A tyrosine flanked by phenylalanine and leucine side chains marks the site on our target, a bacterial lactoylglutathione lyase-like lyase. The binder is a nanobody. Every structure and binding outcome here is a computational prediction, and none comes from an assay.

Target sequence: MEIKKILTRLYVNDINTAIEFYKKLLNQDCDLRFKYTEMNLELAQIGNILILGGNHEALKPFKDTKATFLVDSVIEFREFLLKNDAVIVRDLKKVPTGMNLTVKHLDGTIVEYVEHKNINS

Starting nanobody: QVQLQESGGGSVQAGGSLRLSCVASGSTSGIFSMDWYRQAPGKQRELVAGIFYNGDTDYGDFVKGRFTISRDNAKNTVYLQMDSLKPEDTAVYYCAANGPPIEGLDYRYWGHGTQVTVSS

Residues are numbered sequentially along each chain, without an antibody scheme. Initially, the binder's CDR3 loop rests Pro100, Leu105 and Tyr107 against that tyrosine, target Tyr36, while CDR1 and CDR2 touch target Leu32 and Phe34. Each candidate mutates the baseline, meaning the best nanobody so far.

What is the expected binding outcome of G99I in CDR3? Binding is predicted to diminish greatly, so the baseline stands. Gly99 only grazes target Thr97, and the isoleucine candidate has no reliable pose. The loop may need glycine's small size or flexibility here.

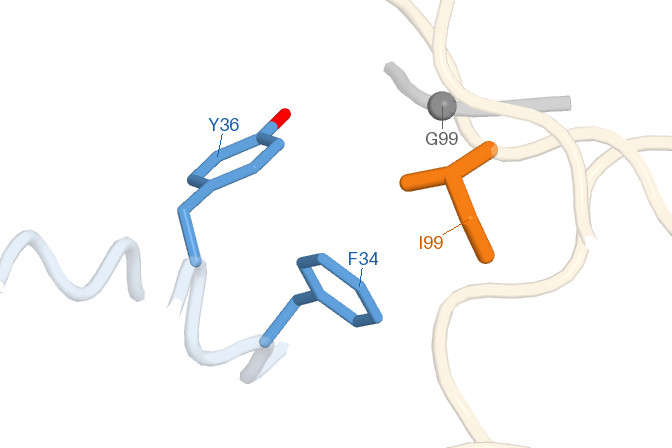
G99I near target Phe34 and Tyr36, with the old residue gray, the new one orange and the target blue. In every panel, a dashed line is a polar contact in that particular model; the discussion ignores those that don't recur across predictions.

How, does R108K in CDR3 change binding? It erodes predicted binding, and arginine stays. Arg108 lies against target Pro96 and hydrogen-bonds to its backbone, whereas lysine merely brushes target Lys93. The shorter side chain probably cannot replace the broad guanidinium group. CDR1 also loses hydrogen bonds to target Lys35 and Tyr36.

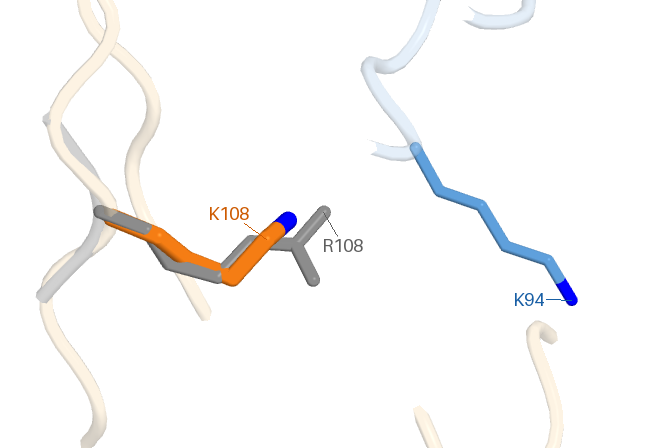
R108K near target Lys94, with the old binder laid onto the new pose.

Is the candidate with P100Y and Y107L in CDR3 worth synthesizing for tighter binding? Likely yes: predicted binding improves, and it becomes the baseline. Tyr100 keeps proline's contacts with target Tyr36 and Leu43, adds Leu32, Phe34 and Leu50, and forms a backbone hydrogen bond to Tyr36. Leu107 still touches target Tyr36. Fuller coverage of this hydrophobic patch plausibly helps, though neither mutation is tested alone.

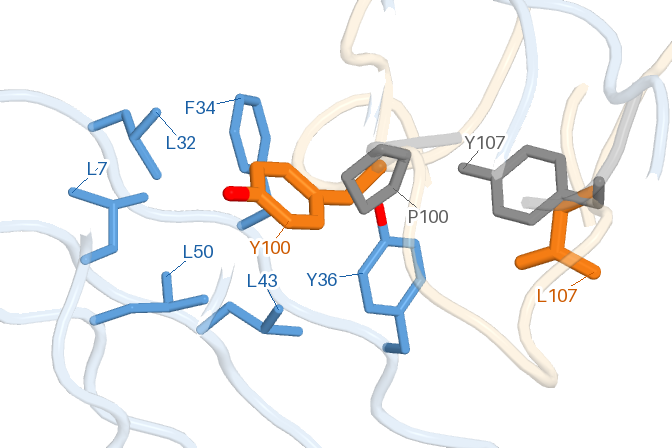
P100Y and Y107L beside target Leu32, Phe34, Tyr36, Leu43 and Leu50.

What should we expect from Y59L in CDR2 with Y100I in CDR3? Predicted binding falls sharply, and the baseline holds. Either residue at 59 scarcely reaches target Ile119. Ile100 keeps the backbone hydrogen bond but stops packing against target Tyr36 and Leu50, and binder Asp106 loses a salt bridge to target Lys93. A short, branched side chain may fit poorly at 100, although Y59L could also contribute.

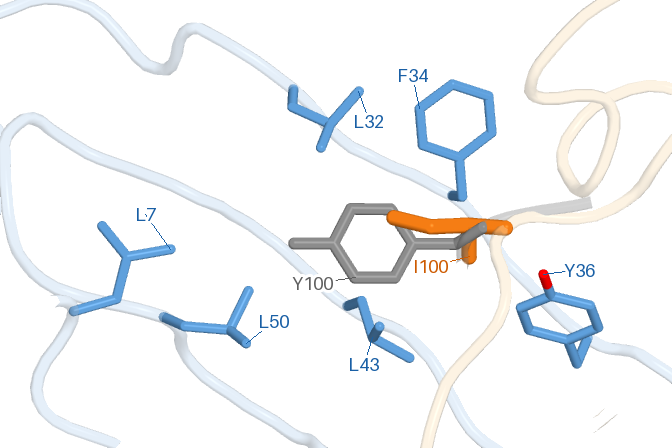
Y100I among target Leu32, Phe34, Tyr36, Leu43 and Leu50.

How do G30E in CDR1 and R108K in CDR3 change binding? They severely erode modelled binding and are dropped. Glu30 trades glycine's backbone hydrogen bond to target Tyr36 for bonds to Thr37 and contact with Lys35, while Lys108 still touches target Pro96. Binder Tyr100, however, loses packing against target Leu32, Tyr36 and Leu50, suggesting that the new polar contacts cannot repay a disturbed hydrophobic patch.

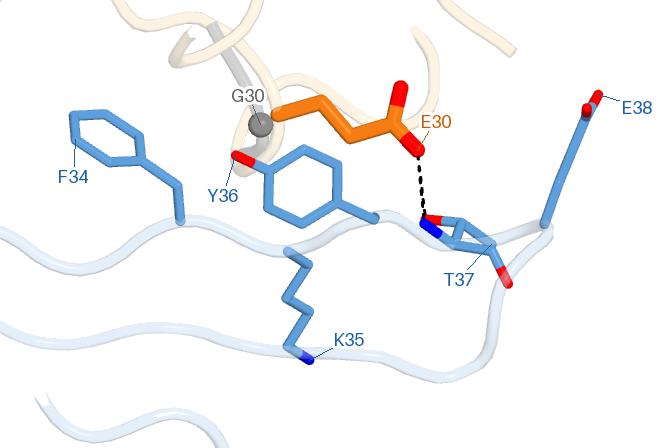
G30E alongside target Lys35, Tyr36 and Thr37.

Would I31V in CDR1 with L107F in CDR3 be worth making? No, it is predicted to bind far worse. In the baseline, Ile31 grazes target Phe34 and Leu107 rests on target Tyr36. The candidate cannot be placed confidently, so contacts do not reveal which mutation is responsible.

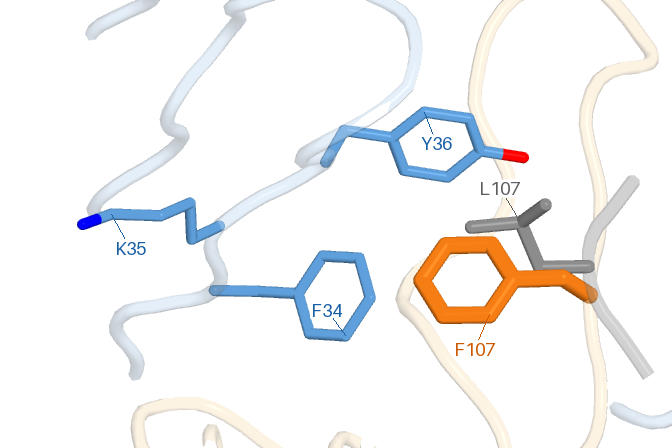
L107F near target Phe34, Lys35 and Tyr36.

What is the likely outcome of F32L in CDR1 with N98V in CDR3? Expected binding is greatly diminished, and neither is kept. Phe32 touches target Phe34, Thr97 and His116, while Asn98 meets target Pro96 and Thr97. No dependable pose emerges for the candidate. Losing the aromatic ring is one possible cause, but the pair leaves this unresolved.

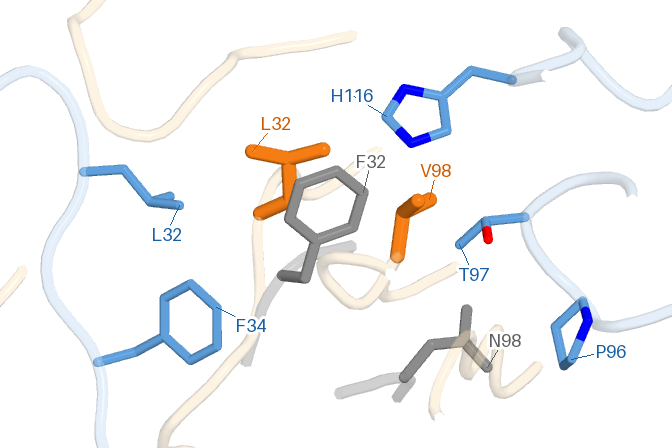
F32L and N98V with target Phe34, Pro96, Thr97 and His116.

Briefly, what do Y100M and D106Y in CDR3 do to binding? They boost predicted binding greatly, giving a new baseline. Flexible Met100 retains contact with target Leu32, Phe34 and Leu43 and adds Arg33; it gives up packing against Tyr36 and Leu50 but keeps the backbone bond to Tyr36. Tyr106 exchanges aspartate's salt bridge to target Lys93 for contact with Val95 and Pro96, a nonpolar surface suited to a ring.

The pose also shifts, and binder Ser29 and Gly30 now pair their backbones with that of target Arg33. The gain may owe something to either mutation and to this rearrangement.

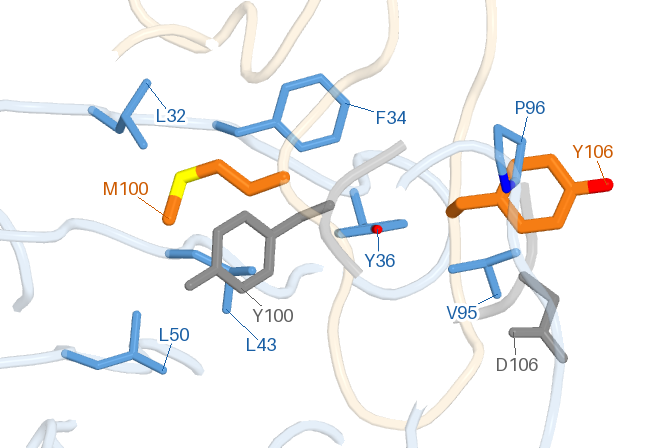
Y100M and D106Y with target Leu32, Phe34, Tyr36, Leu43, Val95 and Pro96.

What outcome is expected from F32K in CDR1 with N98F in CDR3? Predicted binding drops steeply, leaving the baseline in place. Phe32 contacts target Leu32, Thr97 and His116, and Asn98 also touches Thr97. The candidate yields no trustworthy pose. Burying a charge at 32 or crowding a ring into 98 could each be costly.

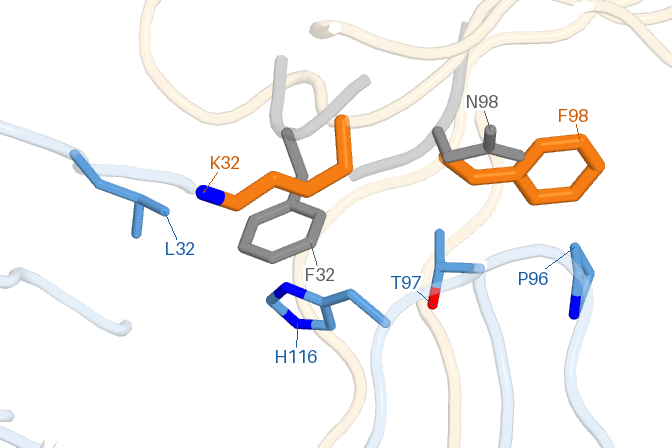
F32K and N98F near target Leu32, Pro96, Thr97 and His116.

How does binding respond to G30A in CDR1 with I102T in CDR3? It is predicted to erode badly, so both are discarded. Gly30 bonds to the backbone of target Arg33, and Ile102 nestles among target Tyr36, Leu43, Leu52 and Phe62. Smaller, polar threonine would seem ill suited there, but with two mutations and no reliable pose, that remains an inference.

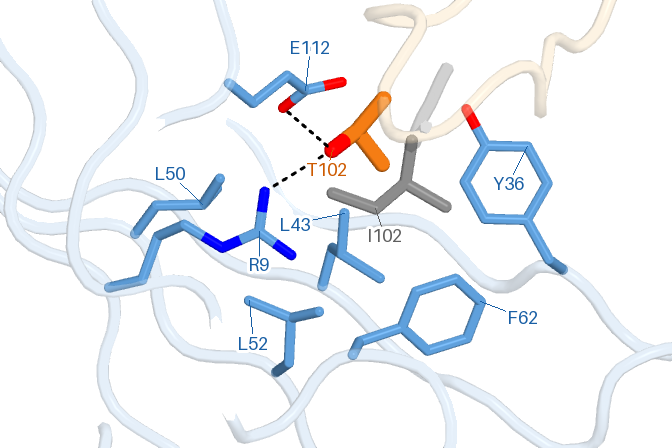
I102T amid target Tyr36, Leu43, Leu52 and Phe62.

Is Y106G with R108K, both in CDR3, worth synthesizing? No, much weaker binding is expected. Tyr106 covers target Val95 and Pro96, while Arg108 touches Pro96 and hydrogen-bonds to target Ser121. Both replacements only skim Pro96, so uncovering this surface probably contributes to the loss.

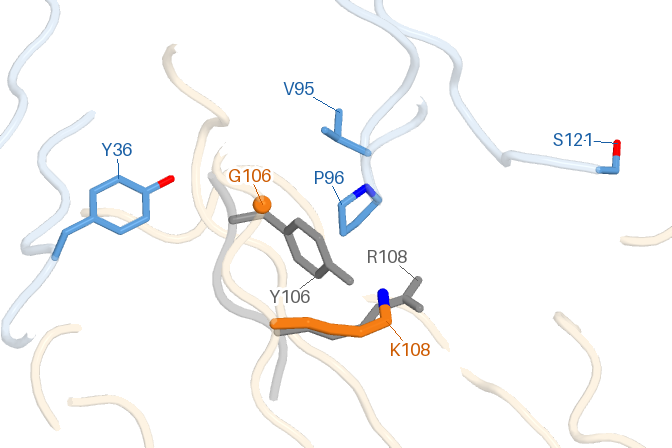
Y106G and R108K with target Val95, Pro96 and Ser121.

What is the expected effect of Y106W in CDR3? Predicted binding is about unchanged, and tyrosine stays. Tryptophan lies on the same target residues, Val95 and Pro96, which suggests that one ring already covers the useful surface.

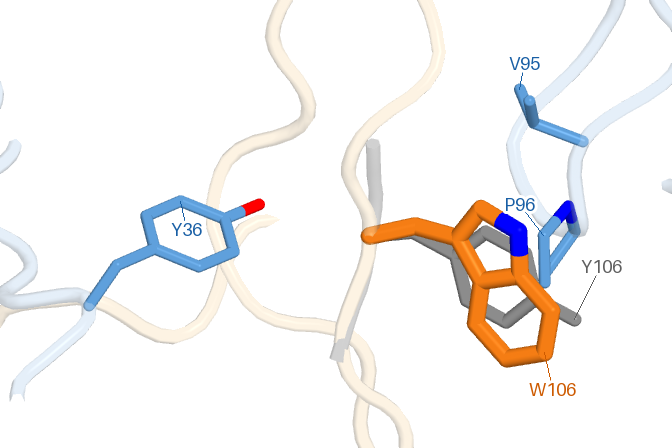
Y106W beside target Tyr36, Val95 and Pro96.

In short, how does S29L in CDR1 alter binding? It weakens modelled binding and is not retained. Ser29 hydrogen-bonds to the backbone of target Arg33 through both its backbone and its hydroxyl. Leucine instead leans on target Leu32 and Arg33, apparently a poor exchange at a strand that offers hydrogen-bond partners.

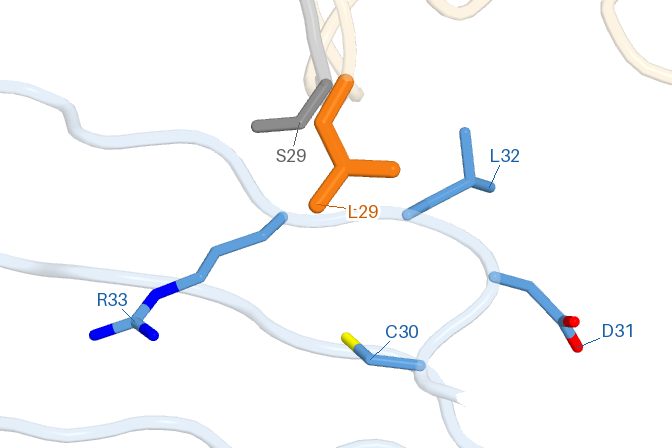
S29L next to target Asp31, Leu32 and Arg33.

If the goal is tighter binding, is N98I in CDR3 worth making? Likely yes: binding is predicted to improve, and this becomes the baseline. Where asparagine touches only target Thr97, isoleucine reaches Pro96 too, and its hydrocarbon side chain plausibly suits the proline ring. Binder Asp35 also gains a hydrogen bond to target Asn118. The earlier losing pairs containing N98V and N98F therefore did not establish a need for asparagine.

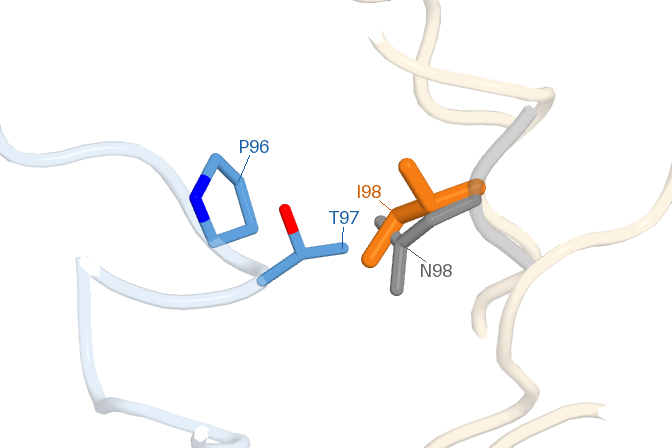
N98I beside target Pro96 and Thr97.

What binding outcome should follow Y53A in CDR2? Diminished binding is predicted, so the baseline stands. Tyr53 rests against target Leu32 and hydrogen-bonds to target Gln45. Alanine hardly reaches Leu32 and has no hydroxyl, which probably explains the loss.

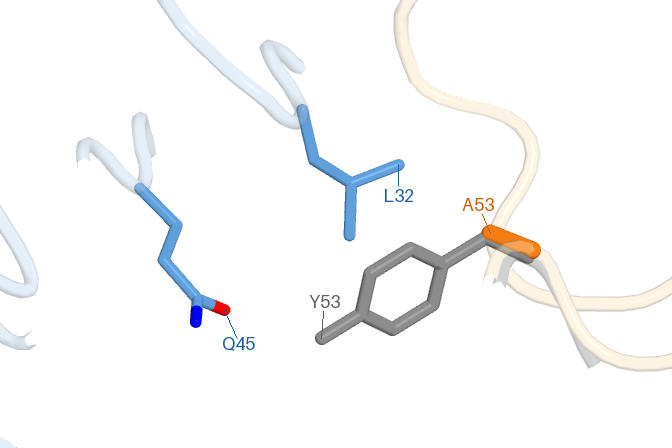
Y53A with target Leu32 and Gln45.

How do G30Y in CDR1 and L107I in CDR3 change binding? They erode predicted binding, and neither is kept. Ile107 preserves leucine's contacts with target Phe34 and Tyr36. Tyr30 lies against target Leu32 and Arg33, but binder positions 29 and 30 both lose their hydrogen bonds to Arg33. That seems the likelier cause, though G30Y is not isolated.

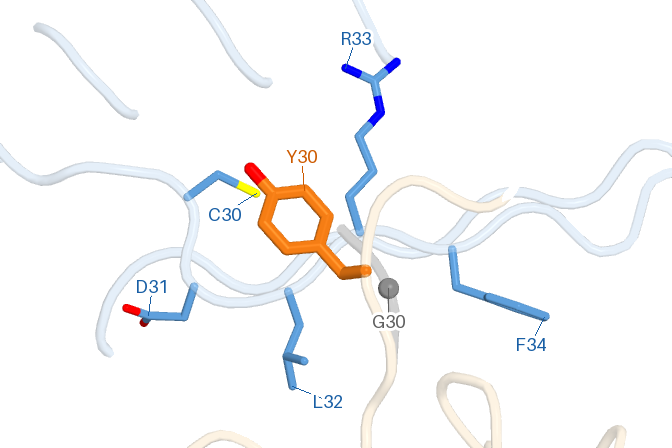
G30Y near target Leu32, Arg33 and Phe34.

The best design overall carries N98I, P100M, D106Y and Y107L. It has a confidently modelled interface and is predicted to bind far better than the starting nanobody.

Final sequence: QVQLQESGGGSVQAGGSLRLSCVASGSTSGIFSMDWYRQAPGKQRELVAGIFYNGDTDYGDFVKGRFTISRDNAKNTVYLQMDSLKPEDTAVYYCAAIGMPIEGLYLRYWGHGTQVTVSS

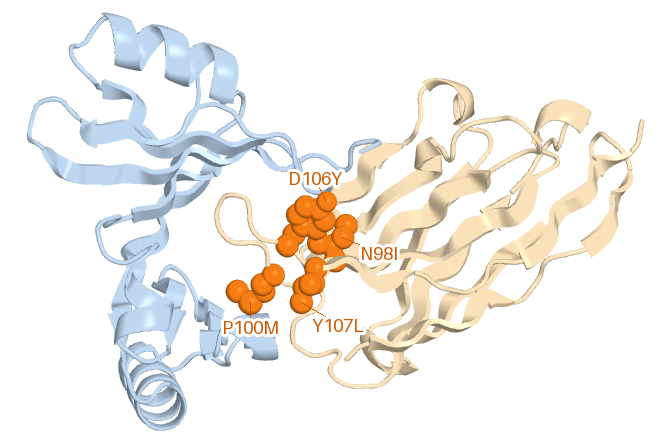
The final complex, with the target pale blue, the binder pale orange and the side chains that differ from the start as orange spheres.

For this target, the predictions favor a largely hydrophobic CDR3. The favored binder sets Met100 against target Leu32, Phe34 and Leu43, Ile102 against target Leu43, Leu52 and Phe62, and Leu107 against target Phe34 and Tyr36. It covers target Val95 to Thr97 with isoleucine at 98, tyrosine or tryptophan at 106, and arginine at 108. Around this core, it keeps Ser29 and Gly30 for hydrogen bonding to the backbone of target Arg33, along with aromatic Phe32 and Tyr53.

Single mutations argue against isoleucine at binder position 99, leucine at 29, alanine at 53 and lysine at 108. With less certainty, because the evidence comes from pairs, the predictions also discourage enlarging Gly30, removing the ring at 32 or 106, placing isoleucine at 100 and making 102 polar.